# Replacements in a minibinder against an ABM domain-containing protein

Target, an ABM domain-containing protein: MAFPVSATFKPAPDGTVFIVNVIHAHPGRQEDAFQAIQDVVHYVARTKPGFLWSNLAKSTDGKTVVNIEAISGAGKVDEFFSDPVFLEKFRKLDAVSTSEFHTYQVDDLVLPGLPAA

Starting minibinder: SNLNPQEEADKEEILKLARKIRKALEEGEDAKEIIKLMKELEELIKEKGLPQSLLFSVVGARAILQKGASPENRQKAAELMSDVIASVEAR

Predicted structure:
Amino acid sequence: MAFPVSATFKPAPDGTVFIVNVIHAHPGRQEDAFQAIQDVVHYVARTKPGFLWSNLAKSTDGKTVVNIEAISGAGKVDEFFSDPVFLEKFRKLDAVSTSEFHTYQVDDLVLPGLPAA
Amino acid sequence: SNLNPQEEADKEEILKLARKIRKALEEGEDAKEIIKLMKELEELIKEKGLPQSLLFSVVGARAILQKGASPENRQKAAELMSDVIASVEAR
């Protein structure tokens, strides 16, 4: 299975929030942490109307997992936090890892140069 | 769990504030004051390095109350605060 090497670049909807969660797995628990955050993100993708996409990746050194996620409508992210199913799934992640969680607005998007014609 | 004296003190500080917030919600105290206390608890959780899910729970309670301070919303926020208290007590 090959990772896609191209993507469609479209302007984000107004009010889009980007999440980066760098998940520091407990020693030997990278796969457990990956499965736990995967469970969280699949639940969000299935149930939350503002979900746009997520990219989940394991670090090659075995120590971290990263979730890079985009959500439309910034106020709706706080509503995730009142959802007891979301919170319980996130507690399972916390049992095997420590999250370094931030939300961002995109200030710049740098793309490769386009070829002439 | 084997908390050192500083960690026990931190735990008690968190519990005292969380219980104060829950009581204020249950007794129908001023929502603006409760939201101020919730923000203080959020900062305390960050300062003490407690799990992210605890922080999310307090933020979720505040978001419910910020939508309106109805008896239903106060009860929902108080239930989240009970979950926070239980999680901290179990440490």
């Amino acid at each position: 299975m090959a990772f896609p090497v191209s993507a469609t670049f479209k302007p984000a909807p107004d009010g889009t929030v980007f999440i980066v969660n760098v998940i520091h797995a407990h020693p030997g628990r990278q796969e457990d942490a990956f499965q736990a955050i995967q469970d969280v993100v699949h639940y969000v993708a299935r149930t939350k109307p503002g979900f746009l996409w997520s990219n989940l990746a394991k670090s090659t050194d075995g120590k971290t997992v990263v979730n890079i996620e985009a959500i439309s409508g910034a106020g709706k992210v706080d509503e995730f936090f009142s959802d007891p199913v979301f919170l319980e799934k996130f507690r399972k992640l916390d049992a095997v890892s420590t999250s370094e969680f931030h939300t961002y607005q995109v200030d710049d998007l740098v793309l490769p140069g386009l070829p002439a014609a | 769990s084997n908390l050192n004296p500083q960690e026990e003190a931190d735990k008690e500080e968190i519990l005292k504030l969380a219980r104060k917030i829950r009581k204020a919600l249950e007794e129908g105290e001023d929502a603006k004051e409760i939201i101020k206390l919730m923000k203080e608890l959020e900062e305390l959780i960050k300062e003490k390095g407690l799990p992210q899910s605890l922080l999310f729970s307090v933020v979720g309670a505040r978001a419910i109350l910020q939508k309106g301070a109805s008896p239903e919303n106060r009860q929902k926020a108080a239930e989240l605060m009970s979950d926070v208290i239980a999680s901290v007590e179990a440490r």

All structures and outcomes below were computed with a structural model and remain plausible predictions, unconfirmed by measurement.

## Trial 1: Q52M

Q52M was predicted to weaken binding relative to the starting design. In the binder's third helix, Q52 had rested against target F90, S99 and F101. Methionine kept those neighbours and added a backbone hydrogen bond to target D94, so the contacts did not explain the decline. The start remained the working design.

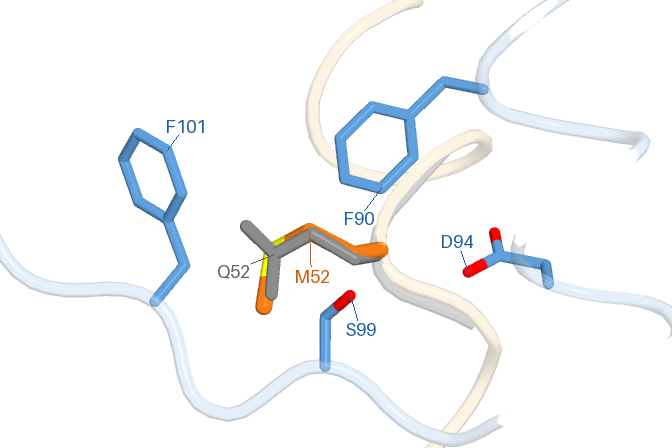
Q52M beside target F90, D94, S99 and F101, with the old side chain in gray, the new one in orange and the target's residues in blue. Throughout, dashed lines are the polar contacts of just the one model drawn; the description keeps to bonds found in a majority of the models.

## Trial 2: F56S, K67E and L80F

Together, F56S, K67E and L80F were expected to reduce affinity sharply, and no reliable binding pose emerged. Binder F56 had lain against target F81, F86, F90 and F101, an aromatic patch that a small, polar serine would cover poorly. K67E put a negative charge beside target E79, while L80F enlarged a fourth-helix residue that had grazed target S82 and L87. Any of these could have contributed, and none was kept.

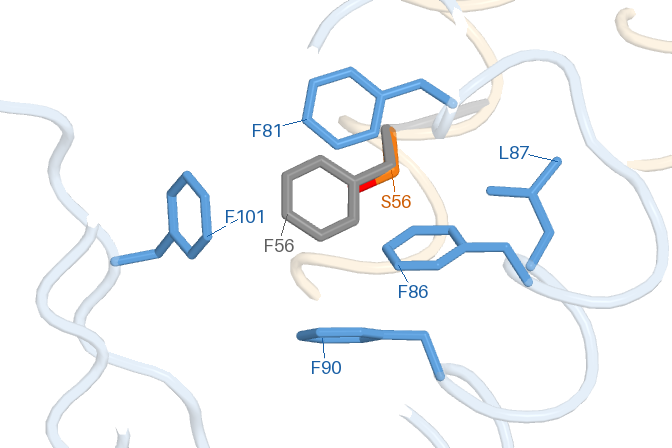
F56S, with the variant laid onto the earlier design's pose, among target F81, F86, L87, F90 and F101.

## Trial 3: S57A

For S57A, the predicted effect was positive. The binder's third-helix serine had only brushed target L87 and R91, whereas alanine packed against that leucine. A methyl group probably suited this nonpolar neighbour better than a hydroxyl did, and alanine also favors helices. S57A entered the working design.

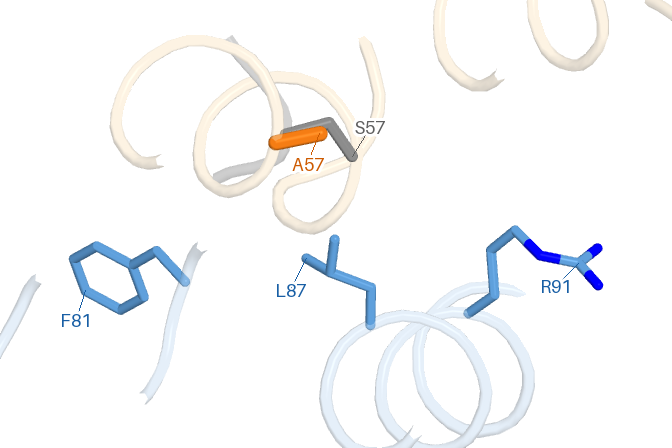
S57A near target F81, L87 and R91.

## Trial 4: Q52S, I64V and K67L

The combination of Q52S, I64V and K67L was predicted to weaken binding greatly. Serine at binder position 52 kept target F90 and gained a hydrogen bond to D94, but no longer reached S99 or F101. Binder V64 left target S82 and skimmed V17, while L67 met target G15 and V17, where the lysine had lacked a steady partner in this working design.

The whole pose shifted. Binder L55 and V59 gained target F101, and A57 gained F81. However, binder P51 lost target D94, and S53 lost both its packing on R91 and its backbone hydrogen bond to D94. The new contacts apparently did not compensate, and the variant was dropped.

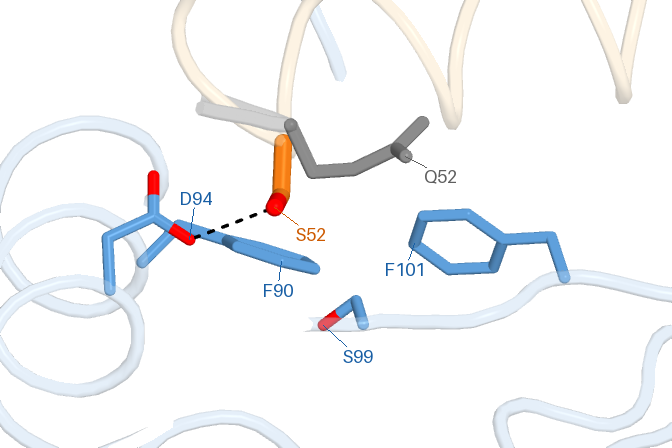
Q52S with target F90, D94, S99 and F101.

## Trial 5: Q52N

Q52N was expected to reduce affinity. The shorter amide formed a hydrogen bond to the backbone of target S99, but gave up glutamine's packing on F90, S99 and F101 and its backbone hydrogen bond to D94. Binder F56 also lost target F86. Reach seemed to matter here, although the methionine result suggested that length alone was insufficient. Glutamine stayed.

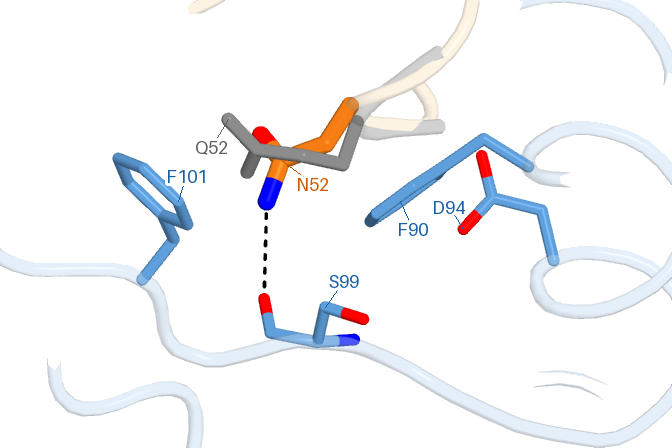
Q52N alongside target F90, D94, S99 and F101.

## Trial 6: P51L, A57V and A63V

P51L, A57V and A63V had a strongly negative predicted effect, leaving the model unable to place the binder with confidence. Binder P51, in a loop, had contacted target D94, while A57 and A63 in the third helix had met L87 and D78, respectively. Branched valines might have crowded the interface, or losing proline might have loosened the loop. The causes could not be separated, and the working design stood.

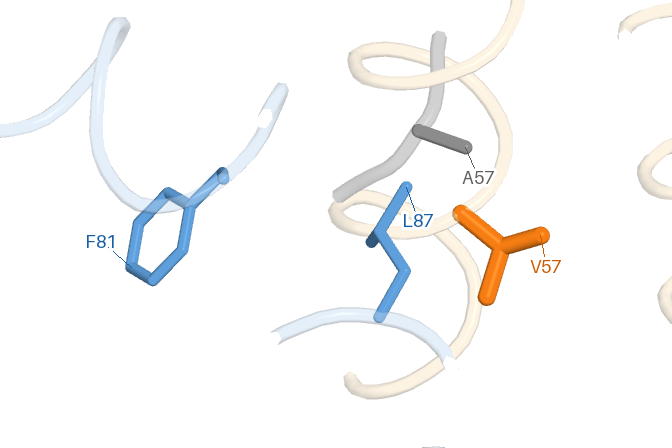
A57V next to target F81 and L87.

## Trial 7: F56Y

On its own, F56Y was predicted to weaken binding severely, and it yielded no dependable pose. Tyrosine added just a hydroxyl to the binder ring that had sat among target F81, F86, F90 and F101. That nonpolar patch probably had little room for the extra group or no partner to satisfy it. Phenylalanine was retained.

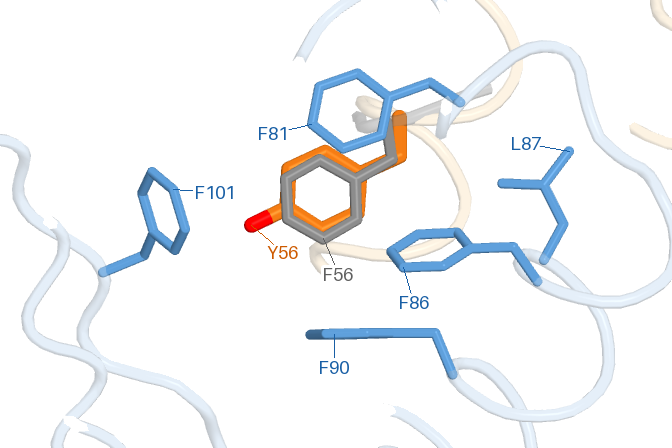
F56Y among target F81, F86, L87, F90 and F101.

## Trial 8: D83F

D83F was expected to enhance affinity. Aspartate at this position in the binder's fourth helix had made no lasting contact with the target. Phenylalanine reached target L87 and R91, plausibly extending the buried surface, since a ring can lie against both a leucine and the hydrocarbon portion of an arginine. The working design now carried S57A and D83F.

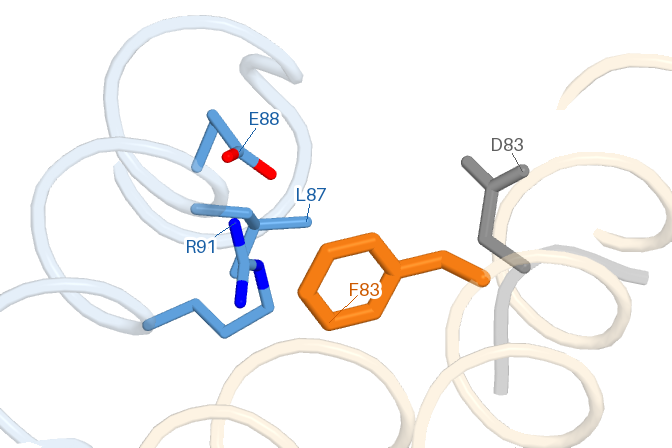
D83F near target L87, E88 and R91.

## Trial 9: F56Y with F83 present

Applied to the updated working design, F56Y had a large negative predicted effect. This time there was a pose to inspect, and tyrosine touched target F81, F86, F90 and F101 just as phenylalanine had. Elsewhere, the salt bridge that binder K67 now made with target E79 disappeared. Keeping the same neighbours may have concealed the cost of burying a hydroxyl, and the replacement was again discarded.

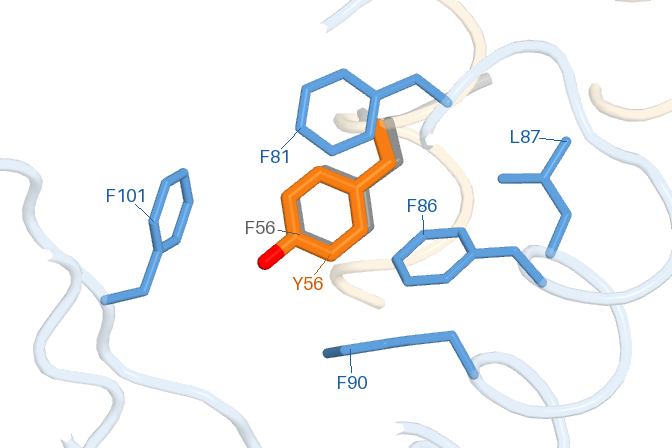
F56Y in the F83 background, with target F81, F86, L87, F90 and F101.

## Trial 10: A63V, K67G and S87I

With A63V, K67G and S87I, affinity was expected to fall steeply. Binder V63 packed on target D78, and I87 in the fourth helix packed on target R91, where the smaller originals had made only glancing contact. Glycine at binder position 67, however, removed the salt bridge to target E79 and could have destabilized the helix. That was a plausible cause, though not an isolated one. None of the replacements was adopted.

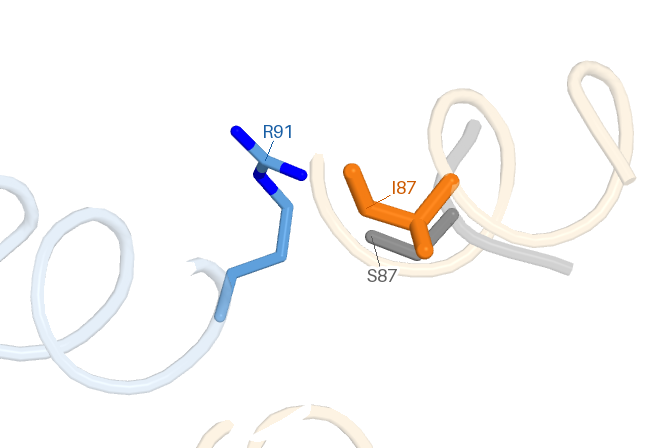
S87I beside target R91.

## Trial 11: F56A, K67R and L80S

F56A, K67R and L80S were jointly predicted to weaken binding by a wide margin. Alanine at binder position 56 still met target F81 and F90 but fell short of F86 and F101. Arginine preserved the positive charge at position 67, yet only grazed target E79, without the salt bridge. Binder S80 lost the leucine's contact with target S82. Each replacement thinned the interface, so the losses may have added up, and the working design was unchanged.

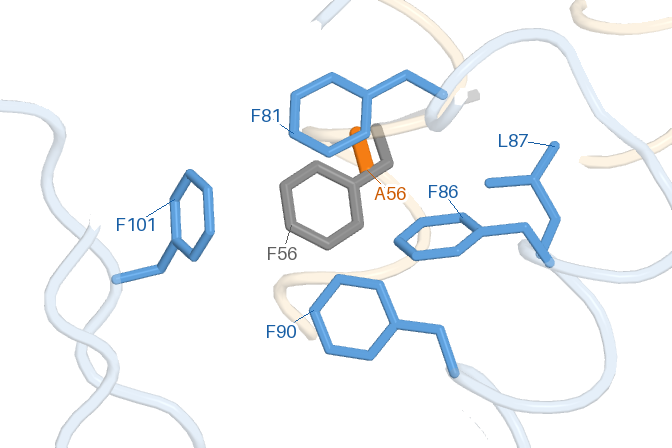
F56A facing target F81, F86, L87, F90 and F101.

## Trial 12: G60N

The predicted effect of G60N was strongly negative, with no trustworthy pose. Binder G60, in the third helix, had lightly touched target D78, F81 and S82. Its lack of a side chain probably let the helix approach closely, leaving too little space for asparagine. Glycine was kept.

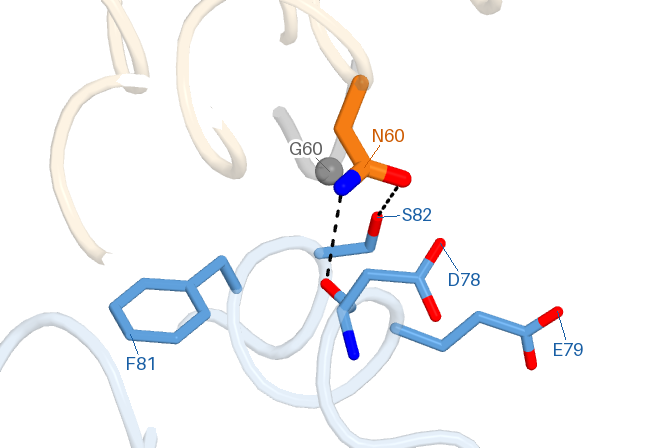
G60N near target D78, E79, F81 and S82.

## Trial 13: P51Y, I64T and F83V

P51Y, I64T and F83V were expected to reduce affinity substantially. Binder Y51 only skimmed target D94 and T64 only skimmed S82, where proline and isoleucine had packed. Valine at binder position 83 lost the ring's contacts with target L87 and R91. This fitted the idea that position 83 needed nonpolar reach, although the other replacements may have shared the cost. The set was rejected.

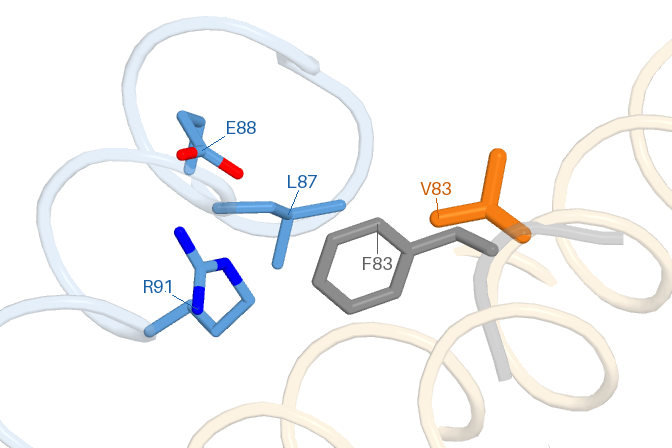
F83V with target L87, E88 and R91.

## Trial 14: F56Y, V59W and I64T

For F56Y, V59W and I64T together, the prediction was much weaker binding. Binder Y56 kept the same target phenylalanines as F56, and W59 added target F101 to the valine's contact with F81. Binder T64 again loosened the contact with target S82. Because F56Y alone had already fared badly, tryptophan's own effect remained unclear, beyond failing to rescue this combination. Nothing was carried forward.

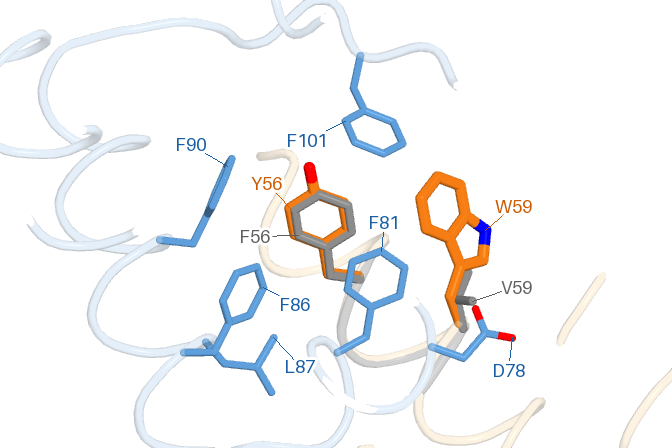
F56Y and V59W amid target D78, F81, F86, L87, F90 and F101.

## Trial 15: A63H, I64N and S87W

A63H, I64N and S87W were predicted to leave binding about the same. Binder H63 pressed on target D78 more than alanine had, and N64 exchanged packing for a hydrogen bond to target S82. Binder W87 reached target L87 and R91, well beyond the serine's light touch on R91. These positions apparently tolerated bulk or polarity in combination, though gains and losses might have cancelled. The working design stayed as it was.

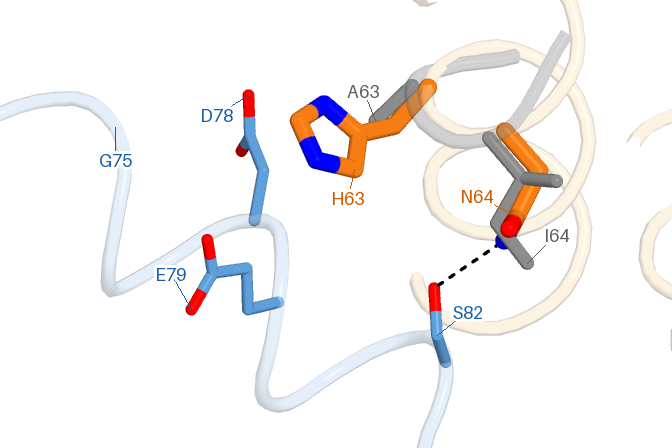
A63H and I64N beside target G75, D78, E79 and S82.

## Trial 16: F56M, A86D and S87V

F56M, A86D and S87V were predicted to strengthen binding. Binder M56 maintained contact with target F81, F86, F90 and F101, perhaps because a flexible, nonpolar chain could fill the patch without burying a hydroxyl. Binder V87 packed on target R91 more than serine had, while F83 lost its contact with that arginine. Neither alanine nor aspartate at binder position 86, in the fourth helix, held a steady target contact. No single replacement could be credited, and all three were adopted.

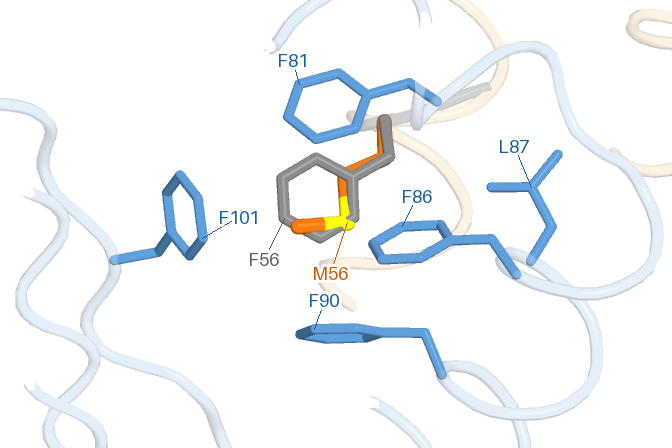
F56M among target F81, F86, L87, F90 and F101.

## The final design

Final sequence: SNLNPQEEADKEEILKLARKIRKALEEGEDAKEIIKLMKELEELIKEKGLPQSLLMAVVGARAILQKGASPENRQKAAELMSFVIDVVEAR

The best design overall carried F56M, S57A, D83F, A86D and S87V. Its interface was modelled with confidence, and it was predicted to bind far more strongly than the start.

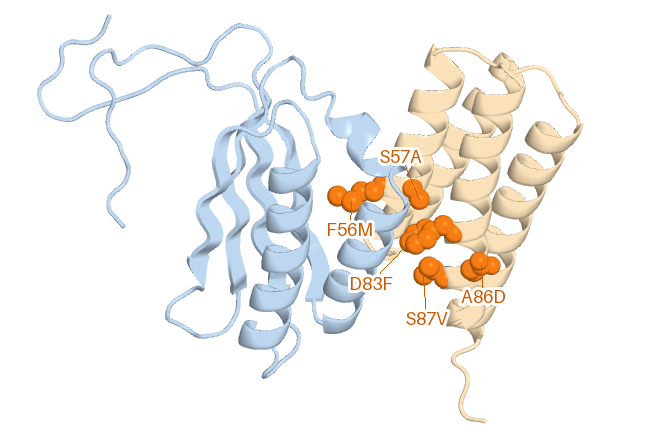
The whole final complex, with the target in pale blue, the binder in pale orange and side chains that differ from the start as orange spheres.

## What the predictions favored for this target

At the centre of the site, the predictions favored a sizeable nonpolar side chain at binder position 56, methionine or phenylalanine, against target F81, F86, F90 and F101. Tyrosine was disfavored even alone, while serine and alanine appeared only in unfavorable combinations. Nearby, binder V59 met target D78 and F81, A57 suited target L87, and position 60 favored glycine over asparagine.

At one end, binder P51 and S53 engaged target D94, with S53 supplying hydrogen bonds and also packing on F90 and R91. Binder Q52 spanned target F90, S99 and F101 and was preferred to methionine or asparagine. At the other end, binder K67 paired with target E79, and I64 and L80 rested on target S82. Every variant replacing K67 fared poorly, though each included other changes.

On the binder's fourth helix, the predictions favored nonpolar cover for target L87 and R91, most clearly from F83, with V87 supported only in combination. Overall, they favored extending this cover while preserving the polar contacts at the ends, and avoiding hydroxyls in the aromatic patch or added bulk at G60.